Interviewer: The target is the exodeoxyribonuclease 7 small subunit from Pseudomonadota: MSEQSEAIAQMSFEAALKRLEEIVRKLESGEAPLDESIELYEEGERLKQQCEARLKAAQARIEKIQIGRDGQPAGTVPFDGE

The starting antibody Fv, numbered sequentially along each chain, is: VH: QVQLQESGPGLVKPSETLSLTCTVSGFSITFHALHWVRQAPGKGLEWLGVIILGLGTVYNTPFTSRLTISVDTSKNQFSLKLSSVTAADTAVYYCARRSFFVLAHWGQGTLVTVSS VL: EIVLTQSPDFQSVTPKEKVTITCRASQSVGTNLHWYQQKPDQSPKLLIKHASTLESGIPSRFSGSGSGTDFTLTINSLEAEDAATYYCQQNDGVPYTFGQGTKLEIK

The two are predicted to dock like this:
């Protein structure tokens, strides 16, 4: 488990999302044995957390850029354009 | 049924590269953590590292500069290369797979002797 | 690195007796401690996972207990086929580490 956490912490959002999609397809196929399914579910949860962390960091950088551009607080804008 | 089998040369000269392959059956390497463990004659077990395809590798600290673990998905195989070997690298080498978060499936092991 | 210290290093025992092997970790590993049996010229065989869960196909005379730093493998009513070396192993931290081993011999 700790070796998995170390590898995942280094992954970009895009790499983590790609791996998460592969895991979801494998789980949805219904073909994975129980031991594999449990381990893949845990990996998927960790990858989801990594994706959320990377997205949150990107949102924080976007808010910084908006404030820095005009020297006035502009409020916050979600990263995905909401 | 899950099976793992190590193969490679049994004799390697000092300063050269030790190269082993683990051939697996009964599962796809894509969705499993794959490990190498060794045991010097008359000694205990030493974990070398792991590869998780799509995530990367983790090596035991003394081996980070000399060890490479890699996969060949088309052959359902993973491999170990250990460079600049000495007599201290003489050991039985095991490949192993995780099941329920524990190393449950082991190959039979292959002895590699480092000698001139 | 997490050091696992087993006790005893060697034990010579009579069949049908109870055997206790201990493993002490240098820091807490929770229940991430596992036990293996290794016979001469064979690969390690998983006996107990997660401190106390018996692996499928392992005789019920084997049991494990403990958490944190202190763990015990028990063989209830030893059989001749149980002559082997026993290792504890942790995977709570990287690197994975093994105890130095406990060799059991039959009198």
């Amino acid at each position: 488990m700790s070796e998995q956490s170390e590898a995942i912490a280094q992954m970009s959002f895009e790499a983590a999302l790609k791996r998460l999609e592969e895991i979801v397809r494998k789980l949805e196929s219904g073909e994975a044995p129980l031991d594999e399914s449990i381990e893949l579910y845990e990996e998927g949860e960790r990858l989801k957390q990594q994706c959320e962390a990377r997205l949150k960091a990107a949102q924080a950088r976007i808010e910084k850029i908006q404030i820095g551009r005009d020297g006035q607080p502009a409020g916050t804008v979600p990263f995905d354009g909401e | 049924q899950v099976q793992l089998q190590e193969s490679g040369p049994g004799l390697v000269k000092p300063s050269e590269t030790l190269s082993l392959t683990c051939t697996v059956s009964g599962f796809s390497i894509t969705f499993h953590a794959l490990h190498w463990v060794r045991q010097a004659p008359g000694k205990g077990l030493e974990w070398l590292g792991v590869i998780i395809l799509g995530l990367g590798t983790v090596y035991n600290t003394p081996f980070t500069s000399r060890l490479t673990i890699s996969v060949d998905t088309s052959k359902n195989q993973f491999s170990l290369k250990l460079s600049s070997v000495t007599a201290a690298d003489t050991a039985v080498y095991y490949c192993a797979r995780r099941s329920f978060f524990v190393l449950a499936h082991w190959g039979q092991g292959t002895l590699v002797t480092v000698s001139s | 690195e997490i050091v696992l210290t087993q006790s005893p290093d060697f034990q010579s025992v009579t069949p049908k007796e109870k055997v206790t092997i201990t493993c002490r970790a240098s820091q807490s590993v929770g229940t991430n401690l596992h036990w293996y049996q290794q016979k001469p010229d064979q690969s390690p065989k998983l006996l107990i996972k997660h401190a106390s869960t018996l692996e499928s196909g392992i005789p019920s005379r084997f049991s494990g207990s403990g958490s944190g730093t202190d763990f015990t493998l028990t063989i209830n009513s030893l059989e001749a086929e149980d002559a082997a070396t026993y290792y504890c192993q942790q995977n709570d931290g990287v690197p994975y580490t093994f105890g130095q081993g406990t060799k059991l011999e039959i009198k």

Designer: None of these binders has been made or tested, so structures and outcomes alike are predictions.

Interviewer: What does H to V at heavy position 35 do?

Designer: Predicted binding is greatly reduced. Heavy H35, in CDR-H1, only grazes target E3, yet with valine the complex cannot be modelled reliably. So faint a contact doesn't explain the loss.

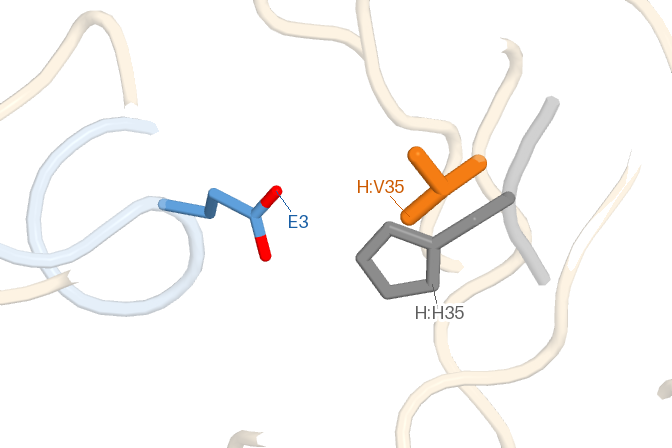
H to V at heavy position 35 near target E3, with the old side chain gray, the new orange and target residues blue. Here and below, any dashes link polar atoms that lie close in one sampled model; some don't hold up in repeat predictions, and the text doesn't count them.

Interviewer: And F to Y at heavy position 101, with G to E at light position 93?

Designer: That variant scores far below the start, with no dependable binding arrangement. Heavy F101 in CDR-H3 lies against target M1, I38, E39 and E42, while light G93 in CDR-L3 brushes target S2. A hydroxyl may fit poorly, or the acidic target may repel glutamate; either change could be responsible.

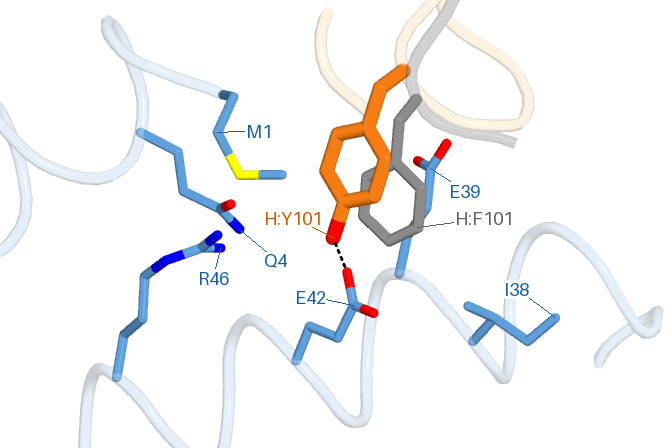
F to Y at heavy position 101, among target M1, I38, E39 and E42.

Interviewer: What about F to R at heavy position 100, plus V to I at 102?

Designer: Together they are predicted to impair binding severely. In CDR-H3, heavy F100 covers target L34, D35 and I38, whereas heavy V102 hardly reaches target E39. Arginine probably suits that partly hydrophobic patch poorly, but the changes aren't separated and the new contacts are uncertain.

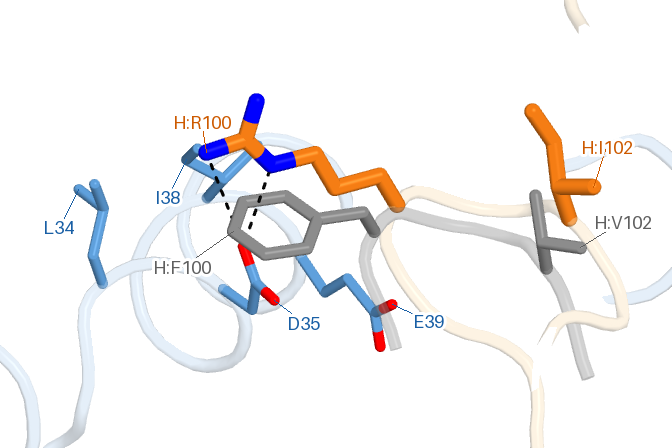
F to R at heavy position 100 and V to I at 102, with target L34, D35, I38 and E39.

Interviewer: How does L to I at heavy position 55 fare?

Designer: Predicted binding is improved, making this the best design so far. In CDR-H2, leucine meets target I8, M11 and E43; isoleucine keeps those and adds A7 and R19. Branching nearer the backbone may fit this surface more snugly.

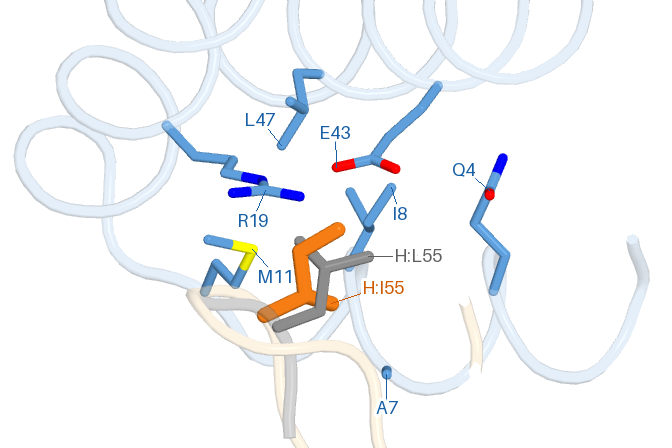
L to I at heavy position 55, among target A7, I8, M11, R19 and E43.

Interviewer: On that design, I to Y at heavy position 52?

Designer: It comes out behind in the prediction. Both residues rest against target Q4 from CDR-H2, and tyrosine adds packing and a hydrogen bond with target E43. Those gains don't explain the decline, though the larger ring may be awkward to accommodate.

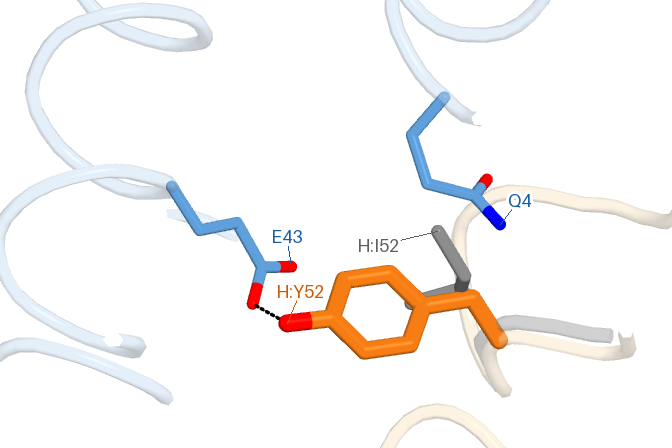
I to Y at heavy position 52, beside target Q4 and E43.

Interviewer: And R to Y at heavy position 98?

Designer: This is expected to be a much weaker binder. Heavy R98 in CDR-H3 forms salt bridges with target E3 and E39. Tyrosine lacks the positive charge to link those glutamates, which may be why the variant finds no convincing placement.

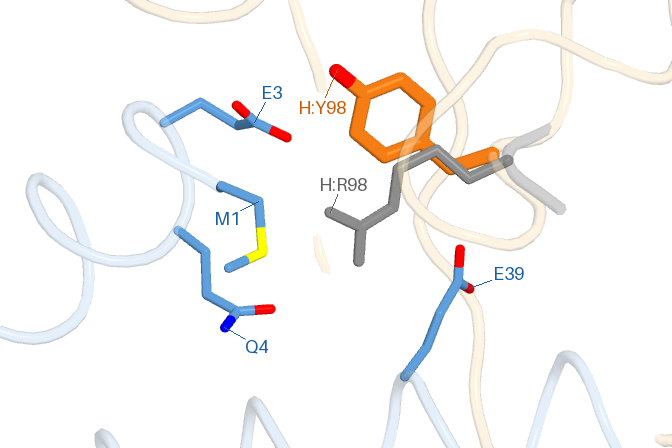
R to Y at heavy position 98, overlaid on the earlier complex near target E3 and E39.

Interviewer: What happens with S to R at heavy position 99?

Designer: It scores far below the best design so far. This CDR-H3 serine hydrogen-bonds to target D35, and arginine makes a salt bridge there instead. But contacts shift elsewhere: although some form, heavy H32 and light D92 lose their hydrogen bonds to target E36 and S2, and heavy F100 leaves target L34. The long side chain seems to unsettle the wider fit.

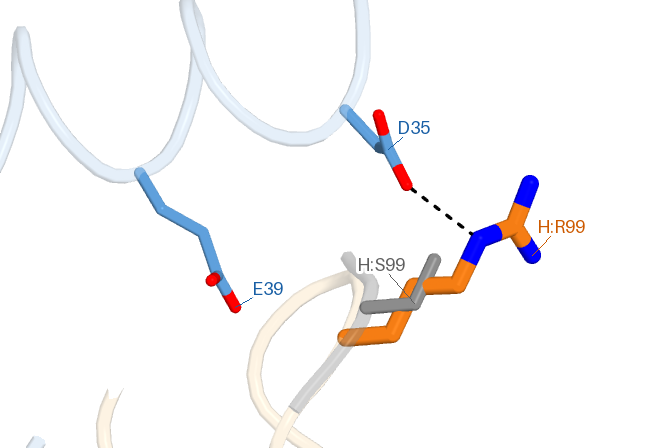
S to R at heavy position 99, near target D35 and E39.

Interviewer: And S to A at that position?

Designer: Predicted binding is essentially unchanged, so serine stays. Alanine touches target D35 without the hydrogen bond, while heavy R98 gains one to target Q4 and heavy F100 loses target L34. Serine's hydroxyl appears dispensable.

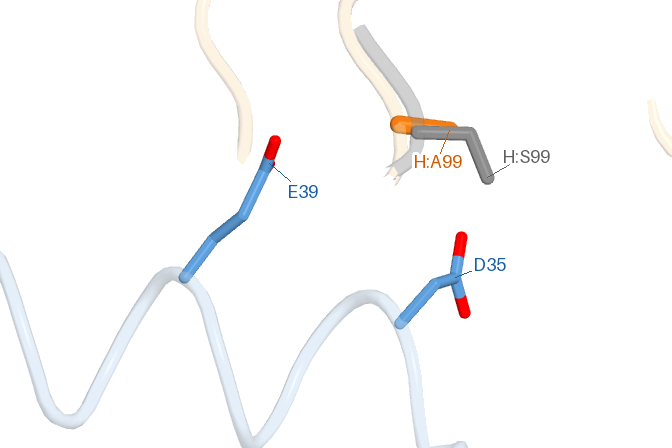
S to A at heavy position 99, near target D35 and E39.

Interviewer: What about N to D at light position 91?

Designer: It falls far behind in the prediction, and its placement is unreliable. Light N91 in CDR-L3 only skims target S2, which explains little. Negative charge may be unwelcome near this acidic site.

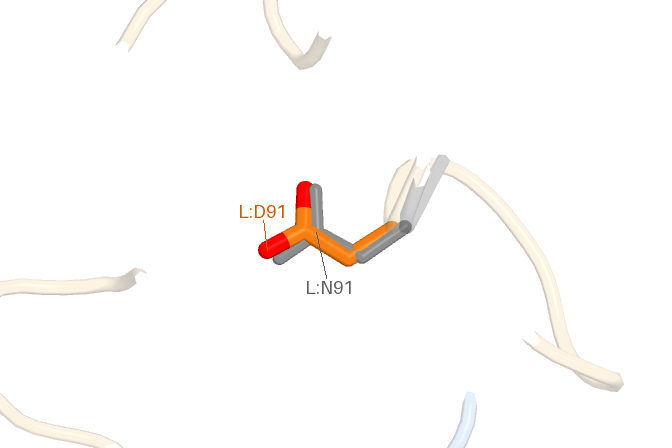
N to D at light position 91, overlaid on the earlier complex.

Interviewer: How about I to L at heavy position 52, with R to H at 98?

Designer: Predicted binding drops sharply. Heavy I52's packing against target Q4 and heavy R98's salt bridges give way to an interface too uncertain to describe. Histidine, shorter and mostly neutral, probably replaces arginine poorly, although leucine may contribute.

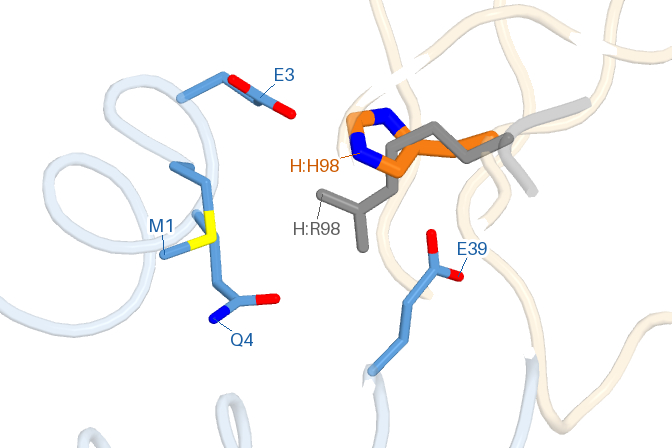
R to H at heavy position 98, overlaid on the earlier complex near target E3 and E39.

Interviewer: And F to Y at heavy position 31, with I to V at 55?

Designer: The pair comes out ahead in the prediction, and both are carried forward. In CDR-H1, heavy Y31 keeps phenylalanine's contacts with target K26 and L40 and adds E36. Heavy V55 keeps target A7, I8, M11 and R19 but releases E43. Withdrawing a nonpolar group from that glutamate might help, but this variant cannot apportion the credit.

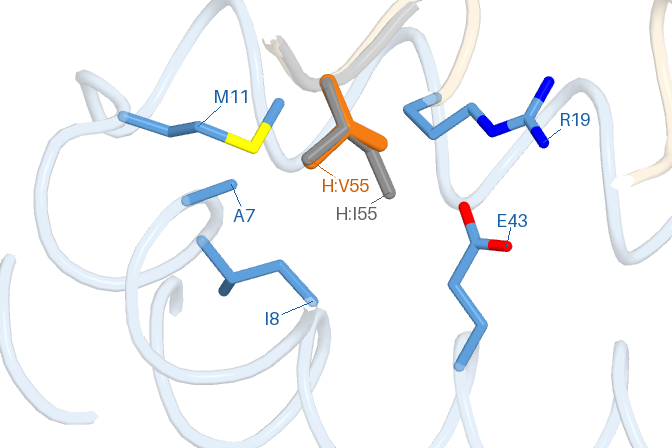
I to V at heavy position 55, among target A7, I8, M11, R19 and E43.

Interviewer: In this background, what does I to Y at heavy position 52 do?

Designer: It is predicted to impair binding greatly. Tyrosine again keeps target Q4 and adds a hydrogen bond to target E43, so the contacts again offer no explanation. An extra hydrogen bond need not repay the possible cost of bulk.

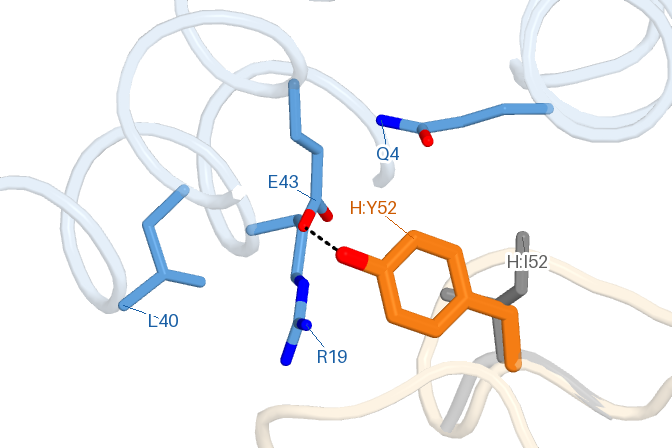
I to Y at heavy position 52, with target Q4, R19, L40 and E43.

Interviewer: And D to T at light position 92?

Designer: It scores about level, so aspartate stays. Either residue hydrogen-bonds to target S2 through the CDR-L3 backbone, which may explain the tolerance. Heavy Y31 also picks up target E22, without evident benefit.

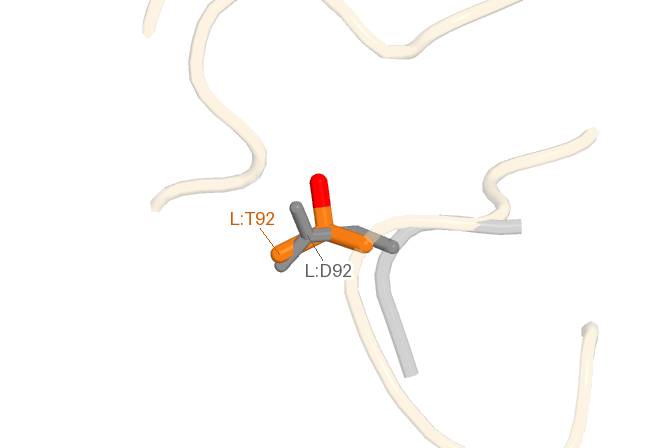
D to T at light position 92.

Interviewer: What about L to P at heavy position 53?

Designer: This is expected to be a stronger binder and becomes the best design so far. The backbone hydrogen bond to target R19 persists, so contacts don't account for the gain. Proline may stiffen CDR-H2 in a shape suited to binding.

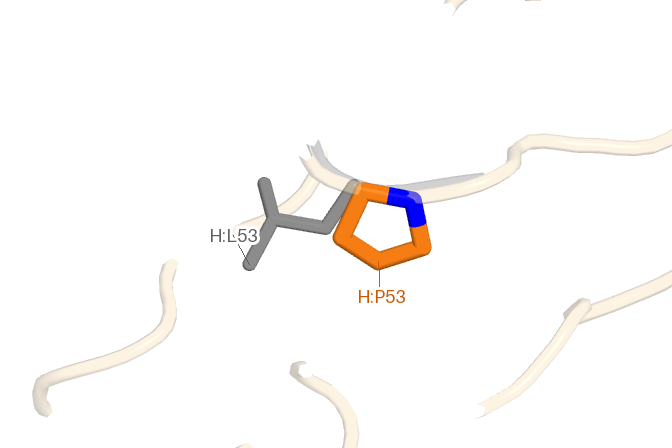
L to P at heavy position 53.

Interviewer: And H to R at heavy position 32, with R to H at 98?

Designer: Predicted binding is much reduced, with no trustworthy arrangement. Heavy H32 in CDR-H1 hydrogen-bonds to target E36, and heavy R98 bridges target E3 and E39. An arginine at 32 apparently cannot make up for one removed from 98, and may do harm itself.

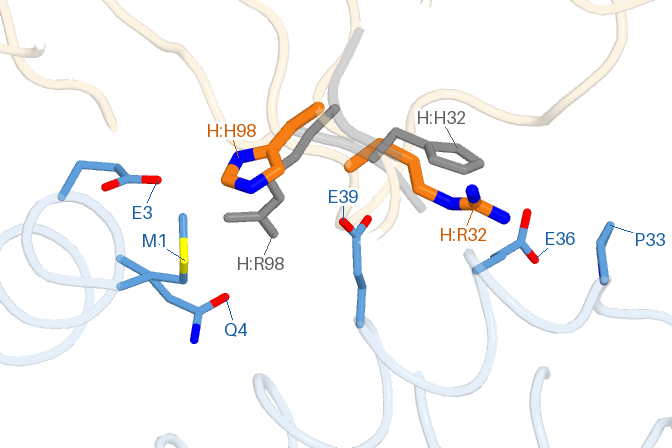
H to R at heavy position 32 and R to H at 98, overlaid on the earlier complex near target E3, E36 and E39.

Interviewer: How does Y to F at heavy position 31 fare?

Designer: Predicted binding is about the same, and tyrosine stays. Phenylalanine retains target K26, E36 and L40 and adds E22. Either ring seems adequate, suggesting that heavy V55 supplies the earlier pair's gain, although the background now differs.

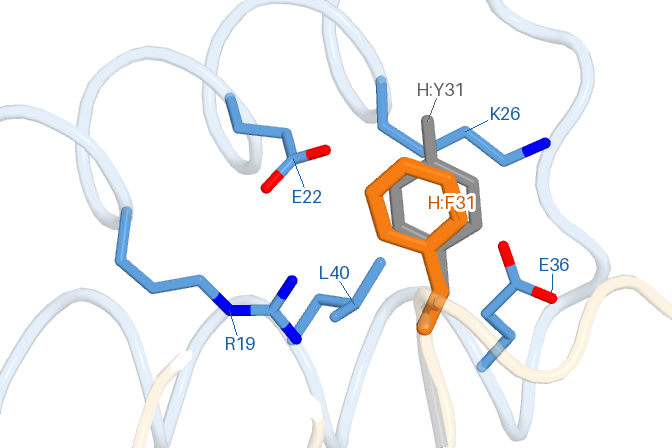
Y to F at heavy position 31, among target E22, K26, E36 and L40.

Interviewer: And S to P at heavy position 99?

Designer: It scores far below the best design so far. Proline touches target D35 without serine's hydrogen bond. Despite new contacts elsewhere, target E39 loses its packing with heavy R98 and its hydrogen bond to the backbone of heavy F101. Since alanine is tolerated, distortion of CDR-H3 is a likelier cause than the missing hydroxyl.

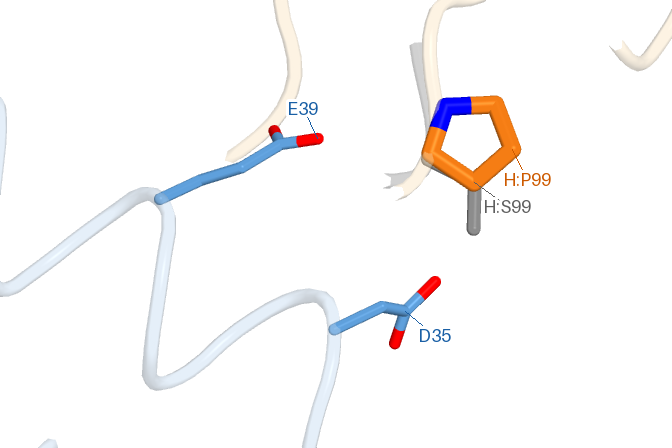
S to P at heavy position 99, near target D35 and E39.

Interviewer: Which design is best overall?

Designer: The one with heavy Y31, P53 and V55, which has a confidently modelled interface and predicted binding far above the start: VH: QVQLQESGPGLVKPSETLSLTCTVSGFSITYHALHWVRQAPGKGLEWLGVIIPGVGTVYNTPFTSRLTISVDTSKNQFSLKLSSVTAADTAVYYCARRSFFVLAHWGQGTLVTVSS VL: EIVLTQSPDFQSVTPKEKVTITCRASQSVGTNLHWYQQKPDQSPKLLIKHASTLESGIPSRFSGSGSGTDFTLTINSLEAEDAATYYCQQNDGVPYTFGQGTKLEIK

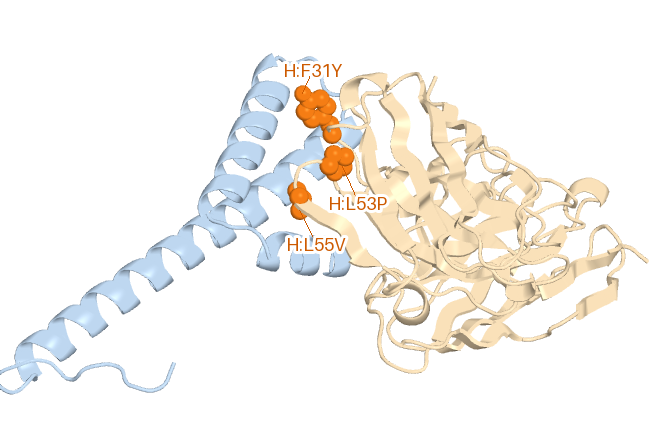
The final complex, with the target pale blue, the binder pale orange and side chains that differ from the start as orange spheres.

Interviewer: What does this target want from a binder?

Designer: The predictions favor precisely placed positive charge, above all heavy R98 between target E3 and E39. The best design also keeps heavy R97 paired with target D35, heavy H32 bonded to target E36, and the rings of heavy F100 and F101 around target I38. Light D92, V94 and Y96 hold target S2 and E3.

On the heavy chain, they favor a small, branched hydrophobic residue at 55, proline at 53, isoleucine over tyrosine at 52, either phenylalanine or tyrosine at 31, and serine or alanine at 99. They disfavor replacing heavy R98, arginine or proline at heavy 99, valine at heavy 35 and aspartate at light 91. Changes at heavy 100 and 101 look risky, though they appear only in pairs. A new salt bridge or hydrogen bond alone is no assurance of better predicted binding.